# Editing a minibinder against a Streptomycetaceae VWA domain-containing protein

The target is a VWA domain-containing protein from Streptomycetaceae, possibly just one domain of it: MASAGMNLPKSRTKSRKGVLSASLIARFSGVRRDSVRVVLAIPGAHRYPLESGVVADMARRAAVLGEVMSPVAEVEAWIYTARAYRLPNLRLADAERWIADWAVLPKEPLLSRDAVPGNSLGRGAEEYGLFDAEDAAEAVKGITQSLPESEVATLVLFYFWGLHSEGTALADQFDAGAGRNVFWLFLGDLDGGSSVLDDLDALRAEAPHIRNVSLYRGWDAIEETPDHSFWRGVLNPFARWRKGYPAARR

The starting design is a 67-residue minibinder: EYEELKRRLQSGELDADDLSESADRLLRDIYRELNRRARESGDDSDEGDRAIDRFLDDLTEGVDEYA

The target site is mostly helical. Its nonpolar residues Leu20, Leu24, Ile25 and Phe28 are accompanied by the basic Lys14, Arg16, Lys17, Arg27, Arg33 and Arg232, and by polar groups such as His228 and Ser229. The binder meets it mainly through helices 2 and 3 and its loops.

Every structure and effect on binding described here comes from computation, not experiment. Each design is made from, and compared with, the reference: the best design so far, initially the starting one.

## Design 1

What happens when L27A and Y31D in helix 2 join D49T in helix 3?

Prediction: Computed binding is far weaker, and the binder cannot be placed reliably. In the reference, binder Leu27 and Tyr31 rest against target Phe28, while target Arg232 takes a hydrogen bond from Tyr31 and a salt bridge from Asp49. The edits plausibly undermine both patches, but their effects cannot be separated here.

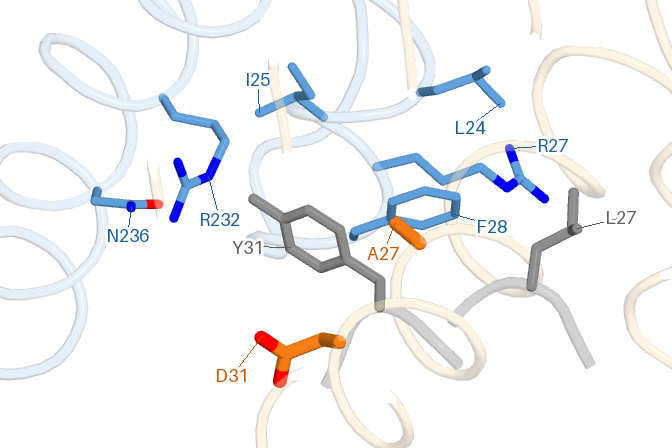
Y31D and L27A are overlaid on the reference pose near target Phe28 and Arg232, with old side chains gray, new ones orange and target residues blue. The close-ups each come from a single predicted structure, whose polar contacts are dashed; some don't hold up in repeat predictions, and the text doesn't count them.

## Design 2

How do the loop edits L19F and D64E fare alongside I52N in helix 3?

Prediction: The design underperforms badly in silico, with no dependable binding geometry. Beforehand, binder Leu19 grazes target Leu24 and Arg27, Ile52 lies against target Arg232, and Asp64 hydrogen-bonds to the target backbone at Arg16 and Lys17. Polar asparagine may cover the arginine's hydrocarbon stem poorly, though any of the edits could be responsible.

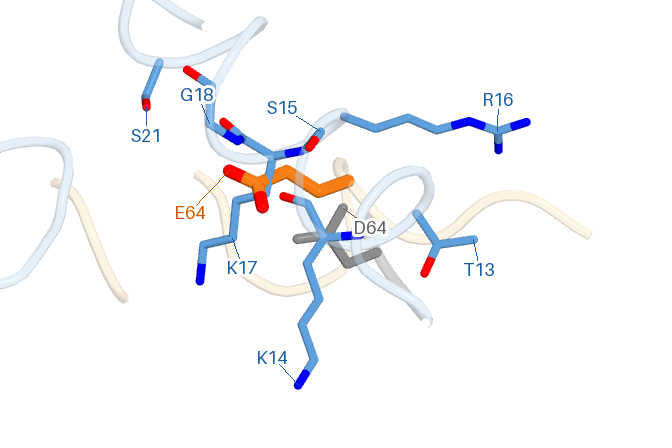
D64E is overlaid on the reference pose beside target Arg16 and Lys17.

## Design 3

What does Y31D do alone?

Prediction: Predicted affinity decreases sharply, and the pose becomes uncertain. Binder Tyr31 offers a ring to target Phe28 and a hydrogen bond to target Arg232. Aspartate's charge might seem to suit arginine, but it probably lacks the reach and the nonpolar surface to replace tyrosine.

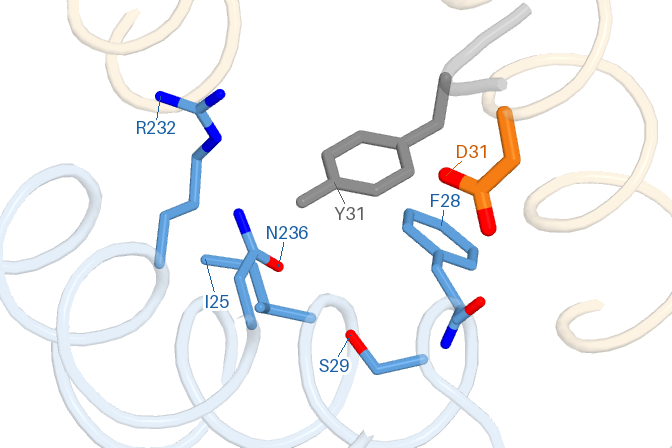
Y31D is overlaid on the reference pose near target Phe28 and Arg232.

## Design 4

What follows from D49A, F55S and L59K, all in helix 3?

Prediction: The combination is predicted to be very harmful, and no trustworthy complex emerges. It removes the acid paired with target Arg232 and a ring that brushes target Phe28, and puts a charge where binder Leu59 meets target Leu24. Each is a plausible cost on a basic, partly greasy surface.

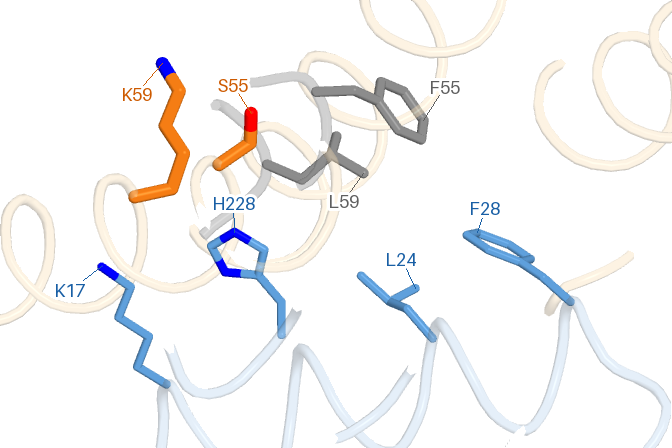
L59K and F55S are overlaid on the reference pose near target Leu24 and Phe28.

## Design 5

How does helix 3 respond to L59F?

Prediction: Modelled binding is much weaker, leaving the binder's placement unresolved. Binder Leu59 sits against target Leu24 in the reference. Phenylalanine is also hydrophobic, so the loss suggests that size or shape matters at this position.

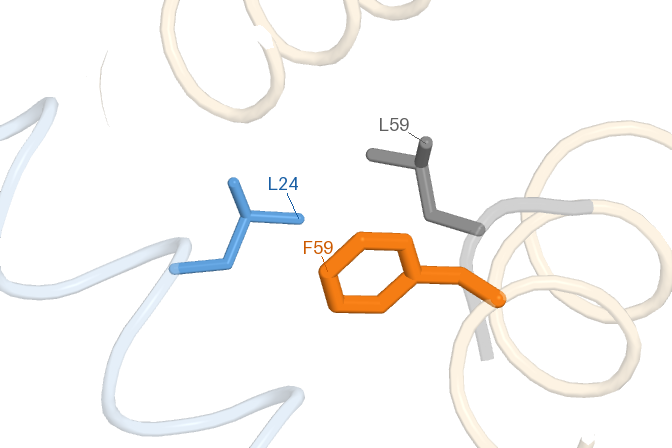
L59F is shown beside target Leu24.

## Design 6

What is the effect of I52W in the same helix?

Prediction: There is a large decrease in predicted affinity, and no reliable pose. Binder Ile52 leans on target Arg232, which also engages binder Tyr31, Asn35 and Asp49. Tryptophan's fused rings may fit poorly into that cluster.

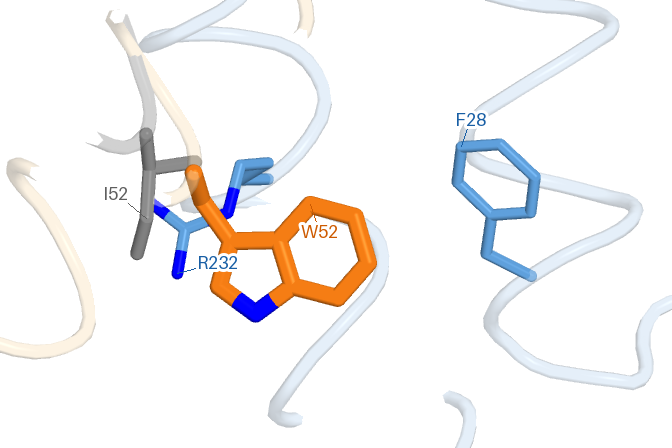
I52W is shown with target Phe28 and Arg232.

## Design 7

What does the loop edit L19A do?

Prediction: This design strongly underperforms in silico and has no convincing docked arrangement. Binder Leu19 only skims target Leu24 and Arg27, so its contacts do not explain the result. It may help hold the binder's own loop in shape.

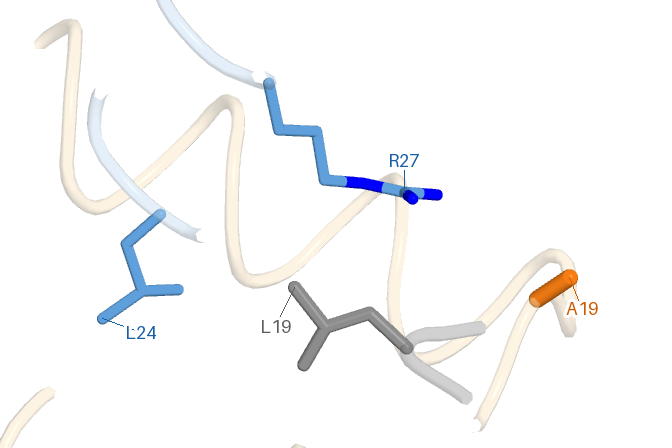
L19A is overlaid on the reference pose near target Leu24 and Arg27.

## Design 8

What comes of lengthening an acid in helix 3 with D57E?

Prediction: Predicted affinity increases, and this design becomes the reference. Binder Asp57 hydrogen-bonds to target His228, whereas Glu57 forms a salt bridge with target Lys17. The extra methylene appears to bring the same negative charge within reach of a positive partner.

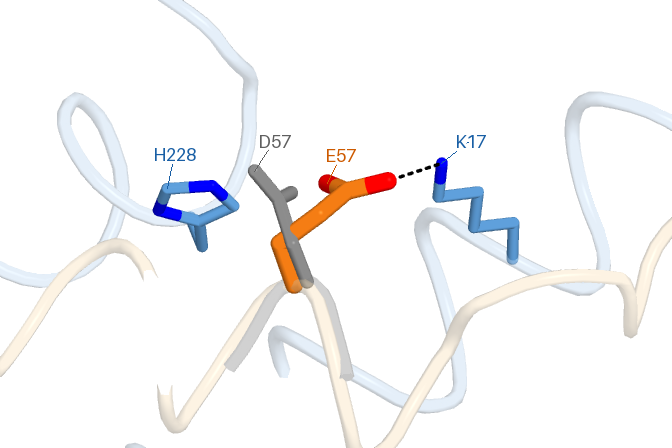
D57E is shown with target Lys17 and His228.

## Design 9

How do the loop edits D15W and D64E combine with D24Q in helix 2?

Prediction: Predicted binding is weaker, so the reference stands. Binder Trp15 covers target Arg16, Val19 and Leu20, where aspartate hardly reaches Leu20. Binder residue 64 trades packing against target Lys14 and Lys17 for a hydrogen bond between its backbone and that of Lys17. Meanwhile, target Arg27 loses its salt bridge to binder Asp24 and its hydrogen bond to the Ala16 backbone, which may outweigh the added packing.

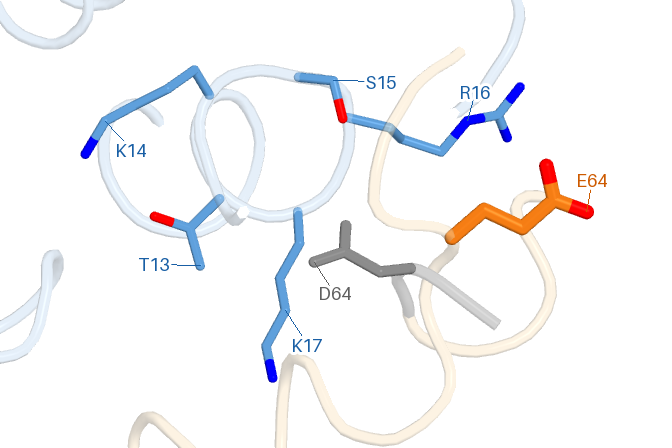
D64E is shown near target Lys14, Arg16 and Lys17.

## Design 10

What happens in helix 3 with E47D, L56F and the reversal E57D?

Prediction: The design outperforms the reference in silico, and all three edits carry forward. Binder Phe56 keeps leucine's contacts with target Ile25 and His228 and reaches Phe28 in place of Arg232. Binder residue 47 stays off the interface, and Asp57 gives up the bridge to target Lys17.

Elsewhere, binder Leu19 and Arg28 engage target Arg27, and Asp53 gains a hydrogen bond to target His228, while binder Leu59 and Thr60 release target Leu24 and Ser21, respectively. Ring-to-ring packing is an attractive explanation for the gain, although L56F is not tested alone.

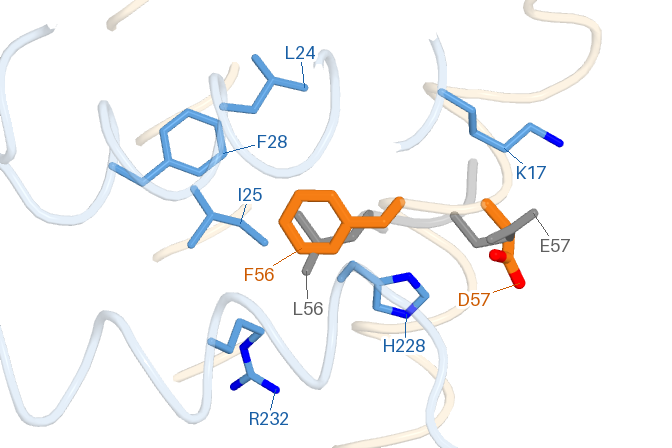
L56F and E57D are shown with target Lys17, Ile25, Phe28 and His228.

## Design 11

Where do D53N and F55V in helix 3 lead, together with E65Q in the tail loop?

Prediction: Computed affinity decreases steeply. Binder Asn53 keeps the hydrogen bond to target Ser229 but loses His228, and Val55 lacks phenylalanine's contact with target Phe28. Binder residue 65 has no lasting contact in either form.

Binder Phe56 also shifts from target Phe28 to Leu24, and binder Arg28 loses its hydrogen bond to target Arg27 and sits near that like charge. Target Arg232 gains a bridge to binder Asp49 but loses its bond to Tyr31. Thinner coverage of target Phe28 and His228 may be the main cost.

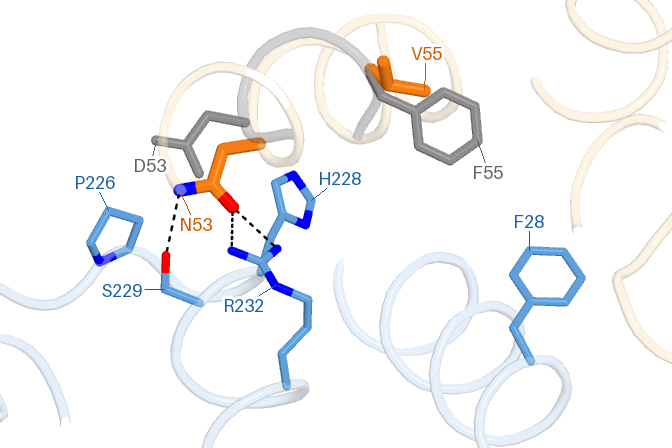
D53N and F55V are shown with target Phe28, His228 and Ser229.

## Design 12

What does T60Q do late in helix 3?

Prediction: The edit is predicted to be very harmful. Binder Thr60 nestles against target Lys17 and Leu20; glutamine keeps Leu20 and hydrogen-bonds to the target backbone at Lys17 and Ser21. However, binder Phe56 slips from target Phe28 to Leu24, Asp53 loses target Ser229, and Ala16 loses target Ser23. The longer side chain seems to buy local bonds at the expense of the wider fit.

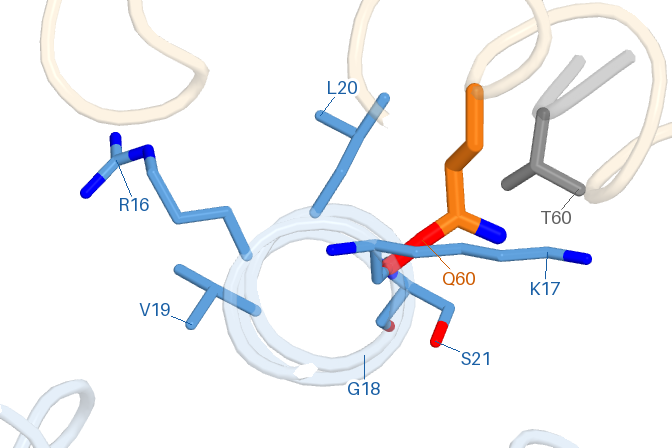
T60Q is shown with target Lys17, Leu20 and Ser21.

## Design 13

How does the binder fare with E1D at its N-terminus and D49E and D57E in helix 3?

Prediction: Predicted binding is stronger, making this the reference. Binder Glu49 forms a salt bridge with target Arg232, whereas Asp49 in design 10 has no stable partner. Binder residue 1 remains off the interface, and residue 57 merely brushes target His228 as either acid, without the bridge seen in design 8. Longer reach at position 49 is the likeliest explanation, though it is not isolated.

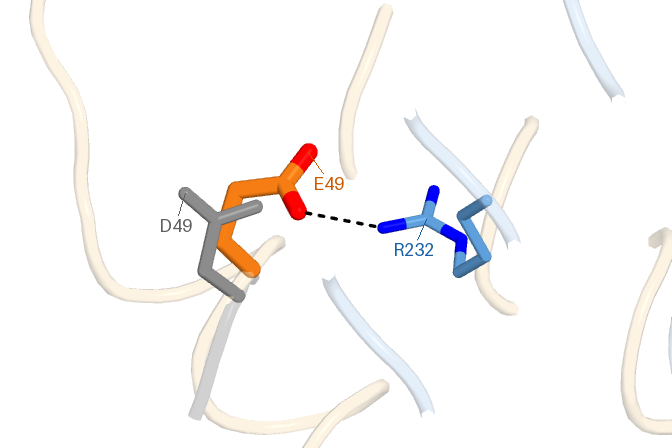
D49E is shown beside target Arg232.

## Design 14

What results from F56S in helix 3 with the loop edits A16D and A67Y?

Prediction: In silico, the design underperforms by a wide margin, and its pose is unreliable. Serine removes the ring lying against target Ile25, Phe28 and His228. Aspartate adds charge where binder Ala16 meets target Ser23 and Leu24, and tyrosine adds bulk where Ala67 meets target Lys14. Lost hydrophobic packing probably contributes.

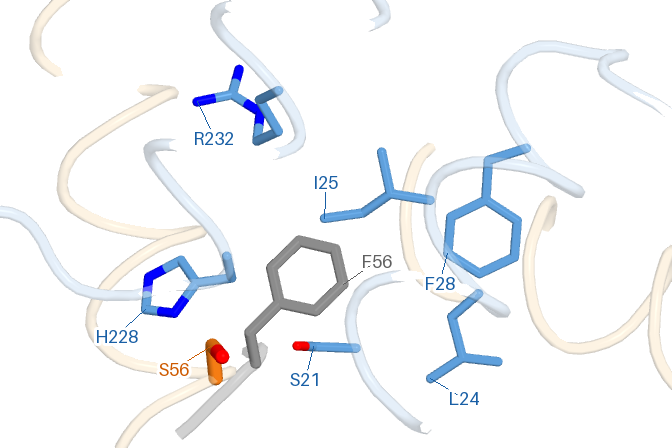
F56S is overlaid on the reference pose near target Ile25, Phe28 and His228.

## Design 15

What about G48A, E49R and F56R in helix 3?

Prediction: Modelled affinity decreases greatly, with no well-defined complex. Binder Gly48 has no persistent target contact, but E49R turns the partner of target Arg232 into a like charge, and F56R puts charge beside target Ile25 and Phe28. Repulsion and poorer packing could both be at work.

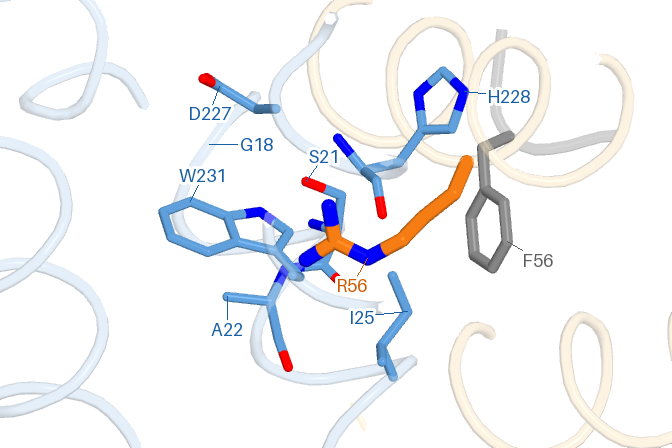
F56R is overlaid on the reference pose near target Ile25 and His228.

## Design 16

What is the effect of R28H in helix 2?

Prediction: The edit is predicted to be harmless but brings no clear gain, so it is not kept. Like arginine, binder His28 lies against target Phe28, and its hydrogen bond to the target backbone moves from Arg27 to Phe28. Either side chain appears able to combine packing with hydrogen bonding.

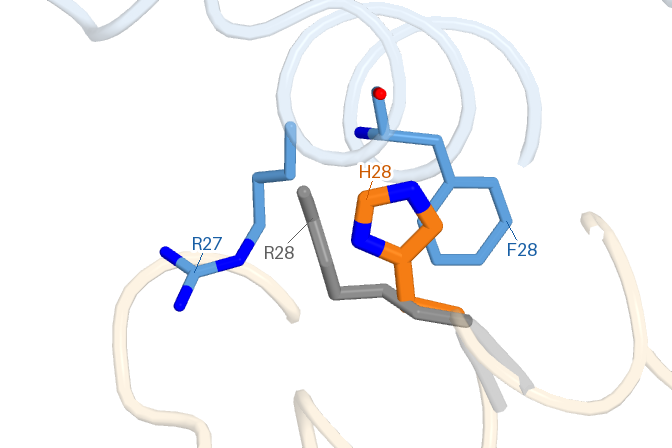
R28H is shown with target Arg27 and Phe28.

## Design 17

How do the loop edits A16F and E65D behave with I52Y in helix 3?

Prediction: Predicted affinity is essentially unchanged, and the reference stays. Binder Phe16 extends alanine's contacts to target Leu20 and Arg27. Binder Tyr52 keeps target Arg232 and hydrogen-bonds to the backbone of His228, so a ring can fit here in this setting. Binder Asp65 exchanges a salt bridge with target Lys17 for a backbone hydrogen bond with Lys14.

Binder Asp15, Asp17 and Asp24 gain contacts with target Arg33, Arg27 and Phe28, respectively, while binder Arg28 and Tyr31 lose hydrogen bonds and Leu9 leaves target Leu20. The gains and losses seem to cancel.

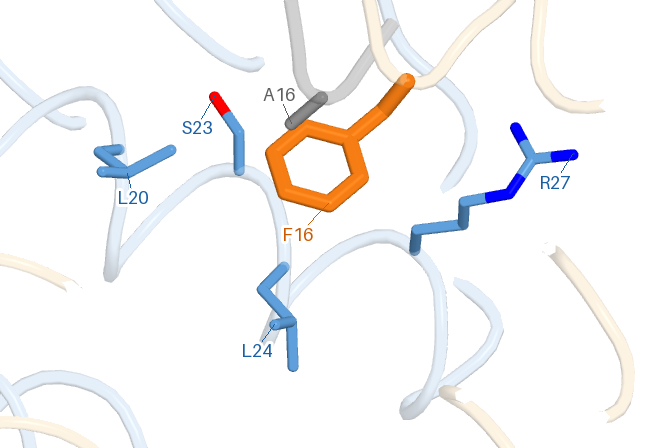
A16F is shown with target Leu20, Ser23, Leu24 and Arg27.

## The final design and what the target favors

The best overall is design 13: DYEELKRRLQSGELDADDLSESADRLLRDIYRELNRRARESGDDSDDGERAIDRFFEDLTEGVDEYA

It carries E1D, E47D, D49E, L56F and D57E, far outperforms the starting design in silico, and has a confidently modelled interface.

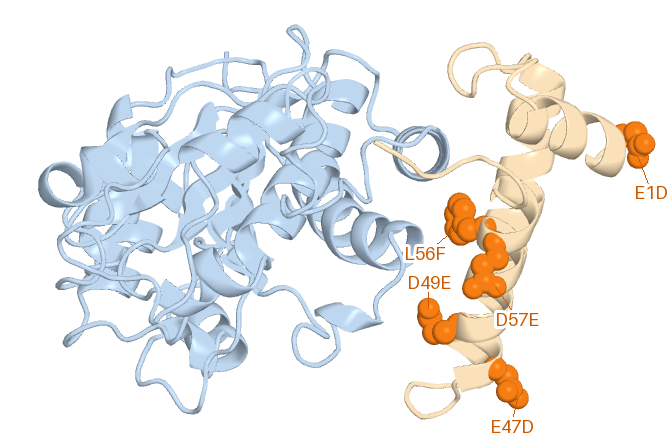
The final complex shows the target in pale blue and the binder in pale orange, with side chains that differ from the start as orange spheres.

The predictions favor a well-fitted hydrophobic center around target Phe28, supplied by binder Leu27, Tyr31 and Phe56, with Phe55 alongside. Tyr31 also hydrogen-bonds to target Arg232, and binder position 28 accepts arginine or histidine. Leucine is favored at binder positions 19 and 59, despite modest direct contact.

Around that center, the predictions favor acids that reach their partners: binder Asp17 for target Arg33, Asp24 for Arg27, Glu49 for Arg232, Glu65 for Lys17, and Asp53 for His228 and Ser229. The contacts of binder Glu57 depend on the surrounding sequence.

They argue against stripping the binder's central rings, neutralizing its interface acids or adding positive charge along helix 3, although much of that evidence comes from combined edits. Singly, tryptophan at binder position 52, phenylalanine at 59 and glutamine at 60 are all strongly disfavored. A new contact is best judged together with what it displaces elsewhere, especially around target Phe28.